# Mutating a nanobody against an NTF2 family protein

The starting design was a 119-residue nanobody set against a helix and the neighbouring strands of its target, a nuclear transport factor 2 (NTF2) family protein from Burkholderiales. All structures and binding outcomes here were computed, not measured.

Target: MALYLIPMLFSSLLFSSNFALAQTAKAEDVSSIEGIMKAYYEVVSGPANTPRDIARDLSLHHPKAQIFPLMHDKNGKPELLVFSIKEFHEWGKPVYDAGFYENEVKRTVTSFGQTFHVWSTYETRTTPNDPVVGRGINNIQLYFDGQRFWILSETWDSERPNNPMPK

Starting design: QVQLVESGGGLVQAGGSLRLSCAASGITSSIRAMGWYRQAPGKERELVAGINVKGGSTYYADSVKGRFTISRDNAKNTVYLQMNSLKPEDTAVYYCAAFPTDIKYSPYWGQGTQVTVSS

Computed backbone of the complex, before any changes:
């Protein structure tokens, strides 16, 4: 059964199944690389004891997108974690409840066709006015479907004594 | 930097109780949040309960709400997990975690303590 199966696509009381519920993304969040990167940082940032906007974060990501946090133990041994968007929010809840802000300071984009790789240099703080407590680079893979951008995957590595930020 | 030592695990019958402890030592002034995570064989490590060091606010996974209670002794930098009404599906290695400042870096982990719940 092809798309013809539902080319009304999506239709009536029934069309609500796709158009109404699946269209939760804000246009400004997903119409440009500038928009989706701004939304990316906004959805993870906030004061202590304030829920993050998980619905907005989900709307930025492809339904099968994954987050790959790269962690290092005290000896520098790497461990790669793998989460869905919801799983990552659950896993990191203690930190979000303590307050967490992440902002972009530099971006480099490379692309071919409708795929985009974003190197997004970030800084982290506990409140907007506190000193920087962390730095690193987010590696974000984007896809443009002809109408909107989607985040497919994201990983990062962080500044450490043996891993200084590039110039 | 920070060392975490868990204790209190063991074997218990279903319906029983255990109390886990996690003592933090070293440079603990940077710790903003602590939590208990668990990992059953063949599964990913999952958050069980968390506590904000400053405000004392807590979080519980749905699977343990009403049965488990996290608490903290500020004077001793020790976090506790009171586990009541234990079920066989609570069987796992329980790990204490301490988060220094943000989620982009690895938390400090303890070595883990085994909890086994027999039916």
């Amino acid at each position: 059964m092809a798309l013809y199966l539902i080319p009304m696509l999506f239709s009536s009381l029934l069309f609500s199944s796709n158009f109404a519920l699946a269209q939760t993304a804000k246009a400004e969040d997903v119409s440009s690389i500038e928009g989706i990167m701004k939304a990316y940082y906004e959805v993870v940032s906030g004061p202590a004891n304030t829920p993050r906007d998980i619905a907005r974060d989900l709307s930025l990501h492809h339904p099968k997108a994954q987050i790959f946090p790269l962690m290092h133990d005290k000896n520098g041994k790497p461990e790669l974690l793998v989460f869905s968007i919801k799983e990552f929010h659950e896993w990191g809840k203690p930190v979000y409840d303590a307050g967490f802000y992440e902002n972009e300071v530099k971006r480099t984009v490379t692309s071919f066709g409708q795929t985009f790789h974003v190197w997004s240099t970030y800084e982290t703080r506990t409140t907007p006015n506190d000193p920087v407590v962390g730095r690193g680079i987010n590696n974000i893979q984007l896809y443009f479907d002809g109408q909107r951008f989607w985040i497919l995957s994201e990983t990062w590595d962080s500044e450490r004594p043996n891993n200084p930020m590039p110039k | 930097q920070v060392q975490l030592v868990e204790s209190g695990g063991g074997l218990v019958q279903a319906g029983g109780s255990l109390r886990l402890s996690c003592a933090a030592s070293g440079i603990t002034s940077s710790i903003r949040a602590m939590g208990w995570y668990r990992q059953a064989p063949g599964k990913e490590r999952e958050l069980v309960a968390g506590i904000n060091v400053k405000g004392g606010s807590t979080y519980y996974a749905d699977s343990v709400k009403g049965r488990f209670t996290i608490s903290r002794d500020n004077a001793k930098n020790t976090v506790y997990l009171q586990m009541n009404s234990l079920k066989p599906e609570d069987t796992a290695v329980y790990y204490c975690a301490a988060f220094p400042t943000d989620i982009k870096y690895s938390p400090y982990w303890g070595q883990g303590t085994q909890v086994t719940v027999s039916s």

Numbering is sequential along each chain, not by an antibody scheme. Binder Arg32, Ala33, Tyr37, Leu47, Asn52, Tyr59 and Phe99 lined the target helix from Trp91 to Ala98. In CDR3, Ile103 sat among hydrophobic target residues, while Lys104 and Tyr105 reached the strands.

## 1. Tyr105→Gly

Upon Tyr105→Gly, the complex was predicted to form far less readily. The tyrosine had rested on target Gly134, Ser158 and Glu159 and hydrogen-bonded to the backbone of Arg135 and Glu159. Glycine only grazed Ser158, and new contacts elsewhere apparently could not replace the ring.

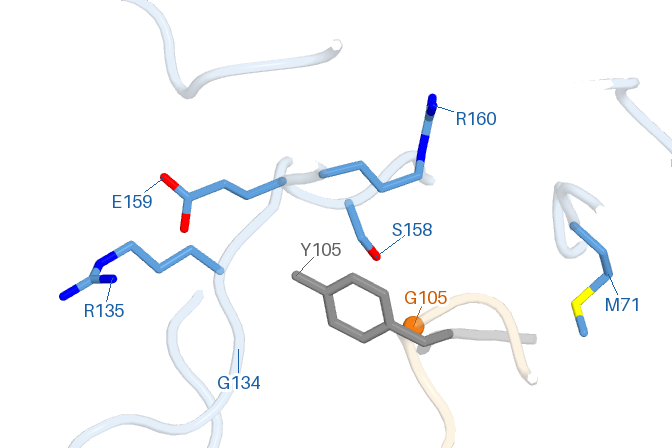
Tyr105→Gly near target Gly134, Ser158 and Glu159, with the old side chain gray, the new residue orange and the target blue. Dashes in these pictures mark polar contacts in a single prediction; the description keeps to bonds found in a majority of the models.

## 2. Phe99→Tyr + Lys104→Ala

When the binder took on Phe99→Tyr + Lys104→Ala, its predicted engagement was severely impaired, and no reliable pose emerged. Phe99 had covered target Pro94 and Val95. Lys104 had lain against target Phe100, Tyr122 and Trp156 and formed a salt bridge with Glu102. Either the added hydroxyl or the lost lysine could be responsible.

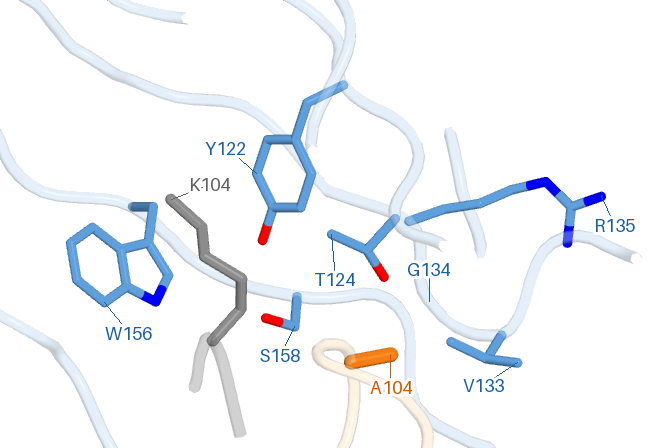
Lys104→Ala, laid onto the earlier pose, near target Tyr122, Thr124 and Trp156.

## 3. Gly55→Asp

With Gly55→Asp, predicted binding improved. Glycine had made no steady contact from this CDR2 position, whereas aspartate hydrogen-bonded to Asn49 in a target loop, probably adding a polar anchor. This mutant became the running best.

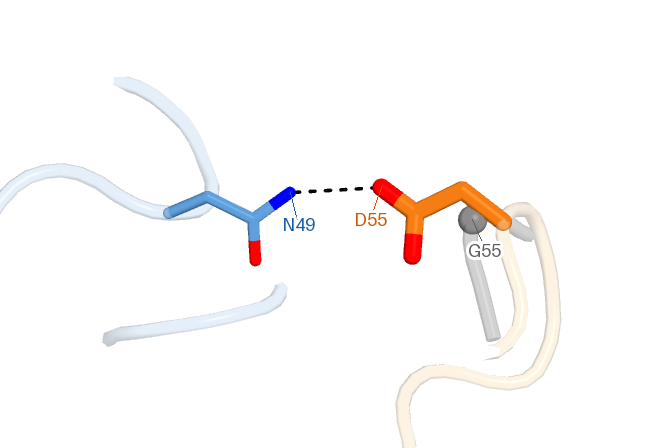
Gly55→Asp beside target Asn49.

## 4. Tyr59→Asn + Phe99→Ile

For Tyr59→Asn + Phe99→Ile, the computed change in binding was negligible. The pose shifted, and binder position 59 traded target Glu90 and Lys93 for Asn49. Isoleucine still covered target Pro94 and Val95, suggesting that an aliphatic side chain can serve there. Neither mutation was kept.

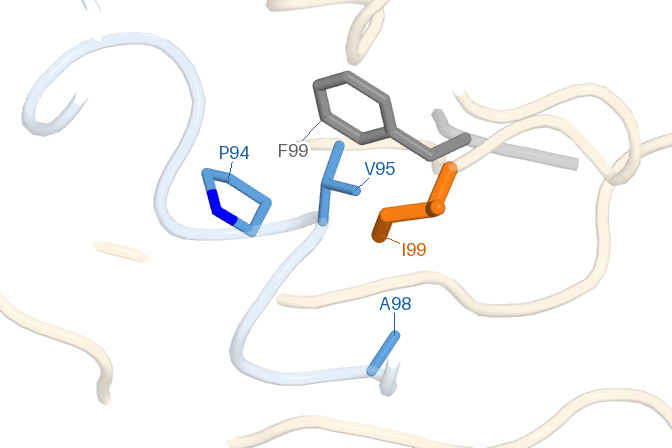
Phe99→Ile beside target Pro94, Val95 and Ala98.

## 5. Phe99→Gly + Lys104→Pro

Incorporating Phe99→Gly + Lys104→Pro greatly reduced predicted affinity, leaving the binder's placement uncertain. The mutant lacked both the ring that met the target helix and the charge that paired with target Glu102. Proline may also have distorted CDR3, but these effects could not be separated.

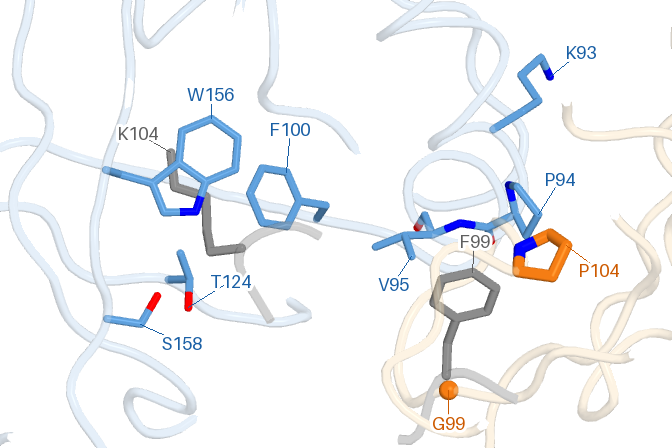
Phe99→Gly + Lys104→Pro, laid onto the earlier pose, near target Pro94, Val95 and Trp156.

## 6. Arg32→Phe + Asn52→Gly

Upon Arg32→Phe + Asn52→Gly, the modelled complex formed far less readily. The original residues had hydrogen-bonded to the target backbone at Ala98 and Asp97, respectively. Both bonds disappeared, phenylalanine settled on target Pro94 and Val95, and binder Tyr37 left target Trp91 as the pose shifted, which probably loosened the hold on the helix.

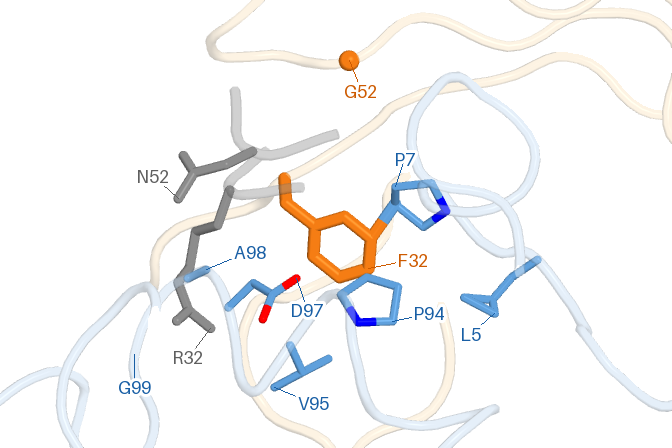
Arg32→Phe + Asn52→Gly near target Pro94, Val95, Asp97 and Ala98.

## 7. Met34→Pro

Once the binder carried Met34→Pro, its expected engagement was badly impaired. The contacts explain little, since methionine had only brushed target Pro94. Proline, which lacks a backbone NH, may have disturbed the nanobody's own fold.

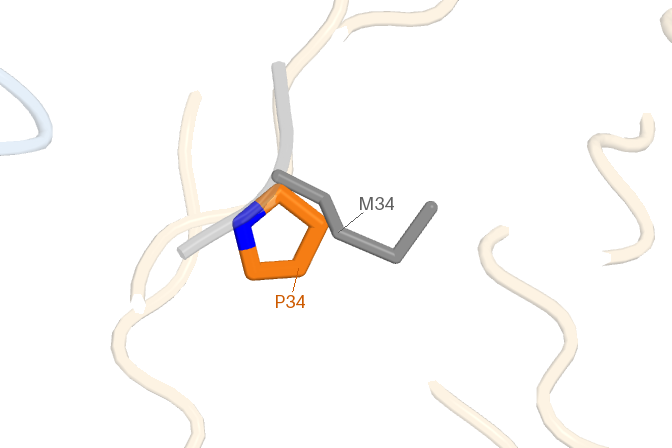
Met34→Pro, with no target residue near enough to draw.

## 8. Asp55→Trp

With Asp55→Trp, predicted binding suffered greatly. The hydrogen bond to target Asn49 vanished, tryptophan found no steady partner, and the pose moved. Glycine had managed without that bond, so the ring's bulk probably added to the damage.

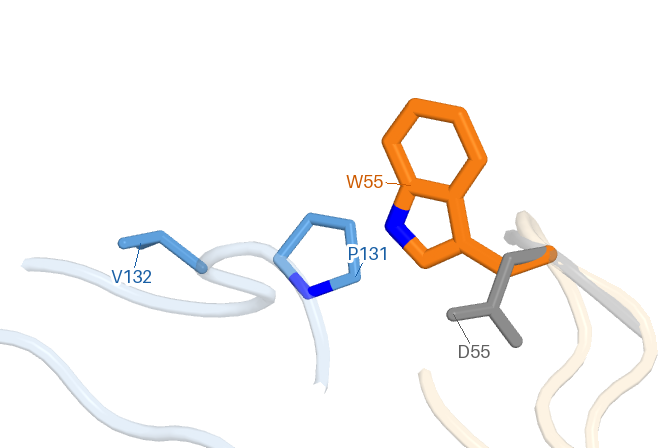
Asp55→Trp near target Pro131 and Val132, with the old binder laid onto the new pose.

## 9. Tyr59→Phe + Asp102→Lys

For Tyr59→Phe + Asp102→Lys, the computed result was a large decrease in binding. Tyrosine's hydrogen bond to target Glu90 and aspartate's to target Thr124 were both lost. In the shifted pose, phenylalanine lay by target Asn49 and Asp97, and lysine merely skimmed the target. Either mutation could have caused the drop.

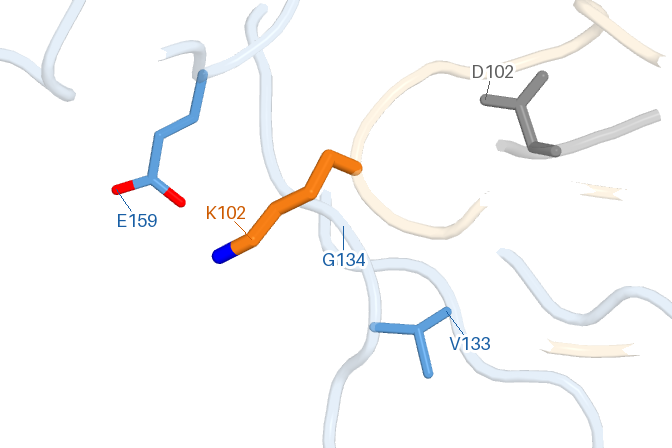
Asp102→Lys near target Val133, Gly134 and Glu159, with the old binder laid onto the new pose.

## 10. Ser106→Trp

Incorporating Ser106→Trp reduced predicted affinity. Serine had touched target Met71, and tryptophan reached Leu70 as well. However, the binder shifted, parting its Asp102 from target Thr124 and its Arg32 from target Thr126. Accommodating the ring seemingly cost more than it gained.

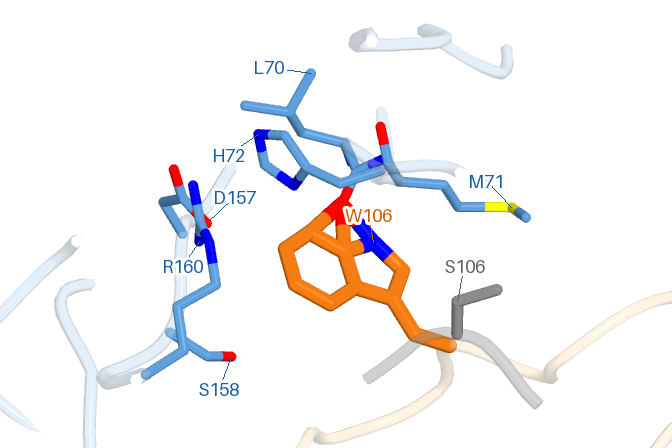
Ser106→Trp near target Leu70, Met71 and His72.

## 11. Tyr105→Gly + Ser106→Asp

Upon Tyr105→Gly + Ser106→Asp, the complex was expected to form far less readily. Aspartate exchanged serine's contact with target Met71 for hydrogen bonds to His72. That evidently did not offset removing the tyrosine, which had already been costly alone.

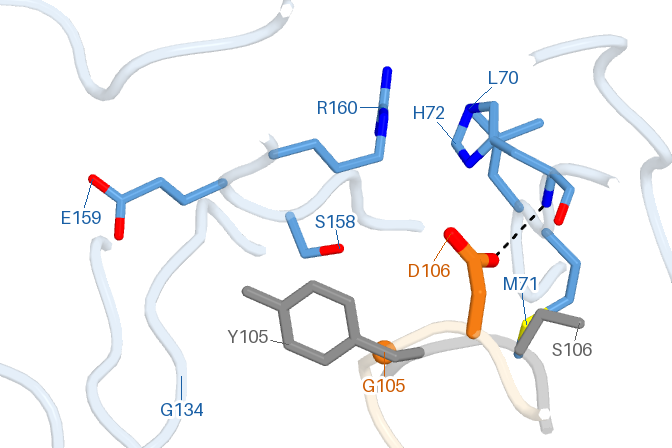
Tyr105→Gly + Ser106→Asp near target Met71, His72 and Ser158.

## 12. Ile103→Pro

When the binder took on Ile103→Pro, predicted engagement was severely impaired, with no dependable pose. Isoleucine had nestled among target Phe88, Gly92, Val95, Tyr96 and Phe100. Proline probably filled this hydrophobic pocket poorly or bent CDR3 away from it.

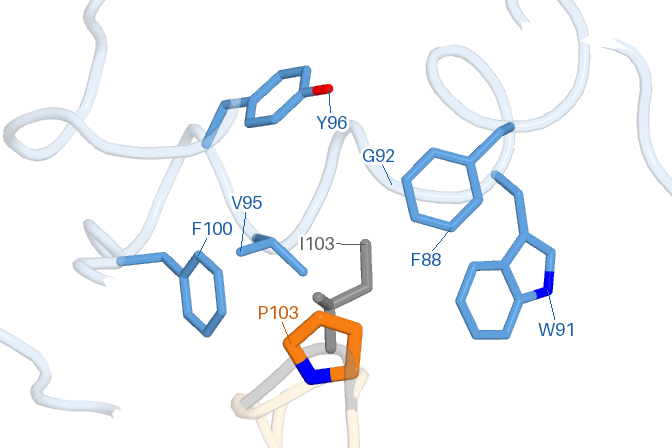
Ile103→Pro near target Phe88, Val95, Tyr96 and Phe100.

## 13. Ser57→Gly

With Ser57→Gly, modelled binding was essentially unaffected. Serine's hydrogen bond to target Asn49 was lost but seemed dispensable, perhaps because binder Asp55 bonded to the same residue. The running best stayed unchanged.

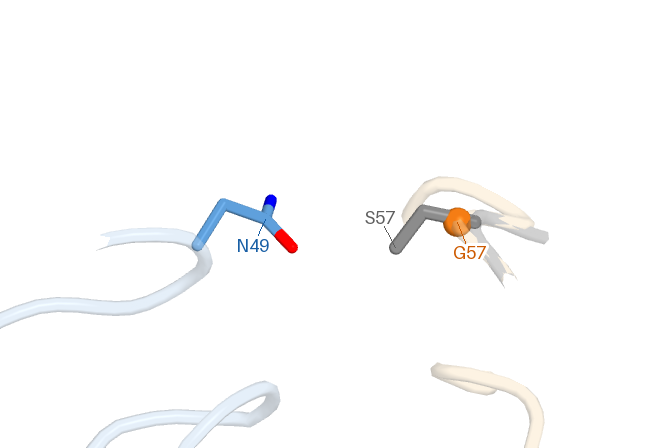
Ser57→Gly beside target Asn49.

## 14. Ile103→Leu + Tyr105→Asp

For Ile103→Leu + Tyr105→Asp, the predicted change was a decrease in binding. Leucine kept isoleucine's pocket contacts and added target Trp91, while aspartate scarcely reached target Met71 and Ser158. The missing aromatic ring was therefore the likelier cause.

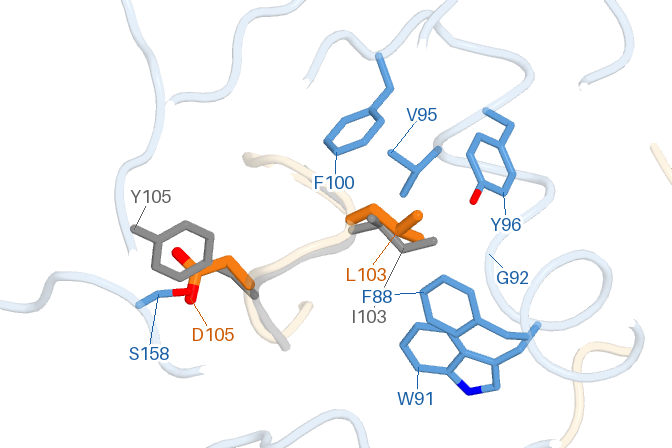
Ile103→Leu + Tyr105→Asp near target Phe88, Trp91, Phe100 and Ser158.

## 15. Asp102→Arg + Tyr105→Thr

Incorporating Asp102→Arg + Tyr105→Thr sharply reduced predicted affinity, and the mutant could not be placed with confidence. It reversed the charge beside target Thr124 and removed the ring from target Ser158 and Glu159. Both echoed earlier unfavorable mutants, though neither was isolated here.

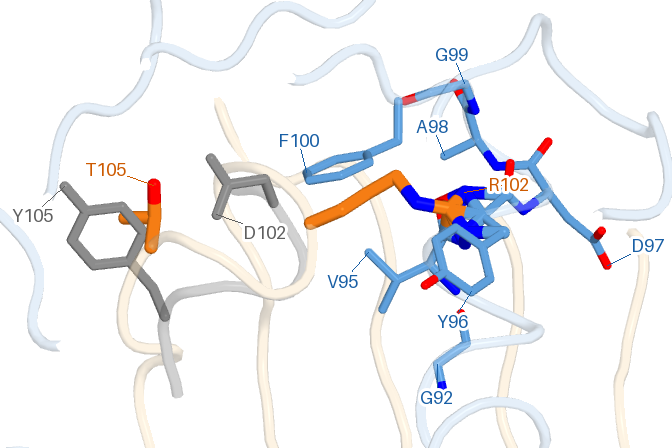
Asp102→Arg + Tyr105→Thr with target Val95, Tyr96, Asp97 and Phe100.

## 16. Arg32→Leu

Upon Arg32→Leu, the complex was predicted to form about as readily. Leucine lost the backbone hydrogen bond to target Ala98 and made only glancing contact there and at Thr126, suggesting that arginine was not essential. The mutation was not kept.

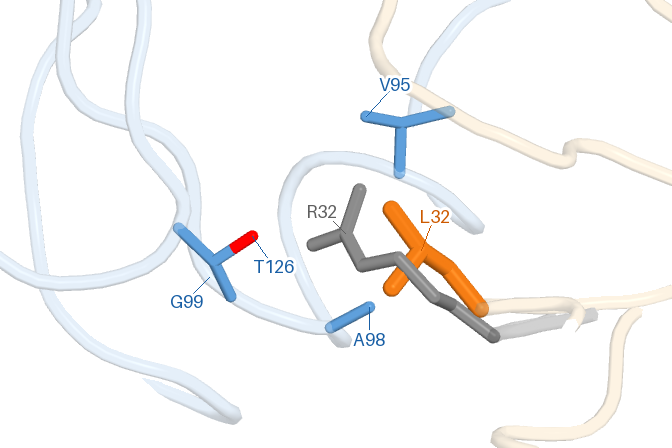
Arg32→Leu near target Ala98 and Thr126.

## 17. Asn52→Val + Ile103→Val

Once the binder carried Asn52→Val + Ile103→Val, its predicted engagement was enhanced. Val52 replaced a backbone hydrogen bond to target Asp97 with packing against Asp97 and Ala98. The pose shifted: Val103 left the pocket for target Ser158, and binder Tyr105 moved in against target Phe88 and Val95. Tyrosine may suit that aromatic pocket better, but neither mutation can be credited alone. This mutant became the running best.

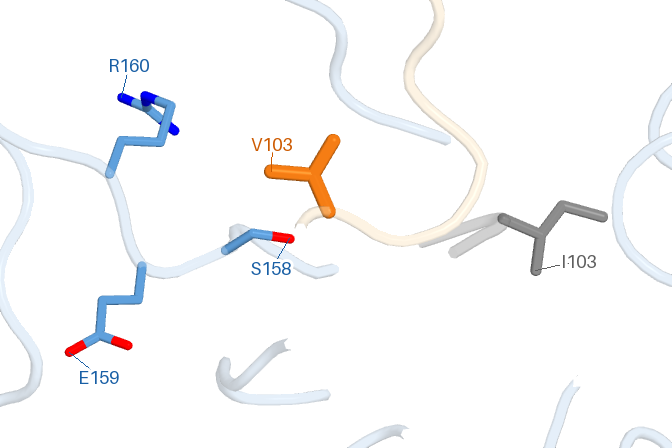
Ile103→Val near target Ser158, Glu159 and Arg160, with the old binder laid onto the new pose.

## 18. Ser57→Gly + Thr101→Gly

With Ser57→Gly + Thr101→Gly, predicted binding improved, and both mutations were kept. Serine's bond to target Asn49 and threonine's packing against target Val133 faded, while binder Arg32 moved from the helix to target Thr126 and binder Lys104 gained target Thr124. Glycine may have let CDR3 settle, although Ser57→Gly had been tested alone only before the pose changed.

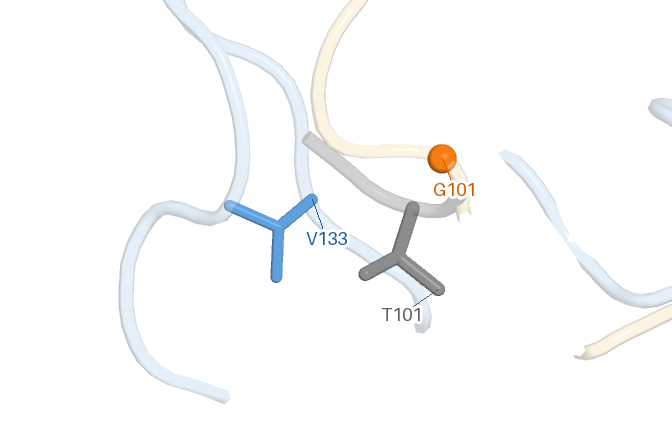
Thr101→Gly beside target Val133.

## The final design and what the target wants

The last mutant was the best overall, with a confidently modelled interface and far better predicted binding than the start. It carried Asn52→Val + Gly55→Asp + Ser57→Gly + Thr101→Gly + Ile103→Val.

Final design: QVQLVESGGGLVQAGGSLRLSCAASGITSSIRAMGWYRQAPGKERELVAGIVVKDGGTYYADSVKGRFTISRDNAKNTVYLQMNSLKPEDTAVYYCAAFPGDVKYSPYWGQGTQVTVSS

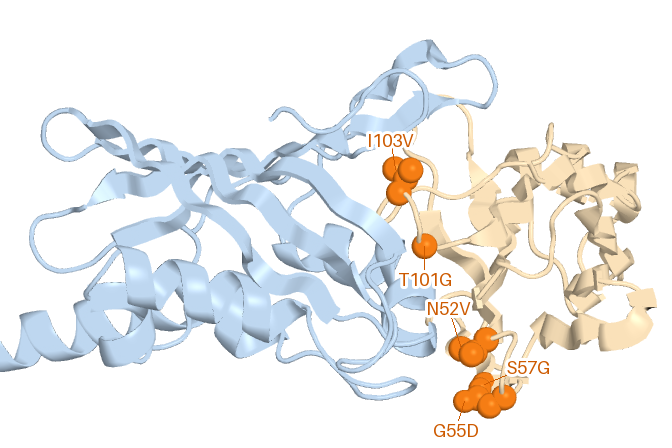
The final complex, with the target pale blue, the binder pale orange and side chains differing from the start as orange spheres.

The predictions favored a binder that filled the pocket at target Phe88, Val95, Tyr96 and Phe100 with a hydrophobic or aromatic side chain, ultimately Tyr105. Next to it, binder Lys104 offered a long aliphatic stem to the target's aromatic rings and a positive charge to target Glu102. Binder Ala33, Tyr37, Leu47, Val52 and Phe99 gave the helix a largely hydrophobic cover, and Asp55 supplied a small polar partner for target Asn49.

The predictions disfavored small replacements for binder Tyr105, proline at 34 or 103, and tryptophan at 55 or 106. Removing Lys104 or putting a positive charge at binder position 102 also looked unfavorable, though only in paired mutations.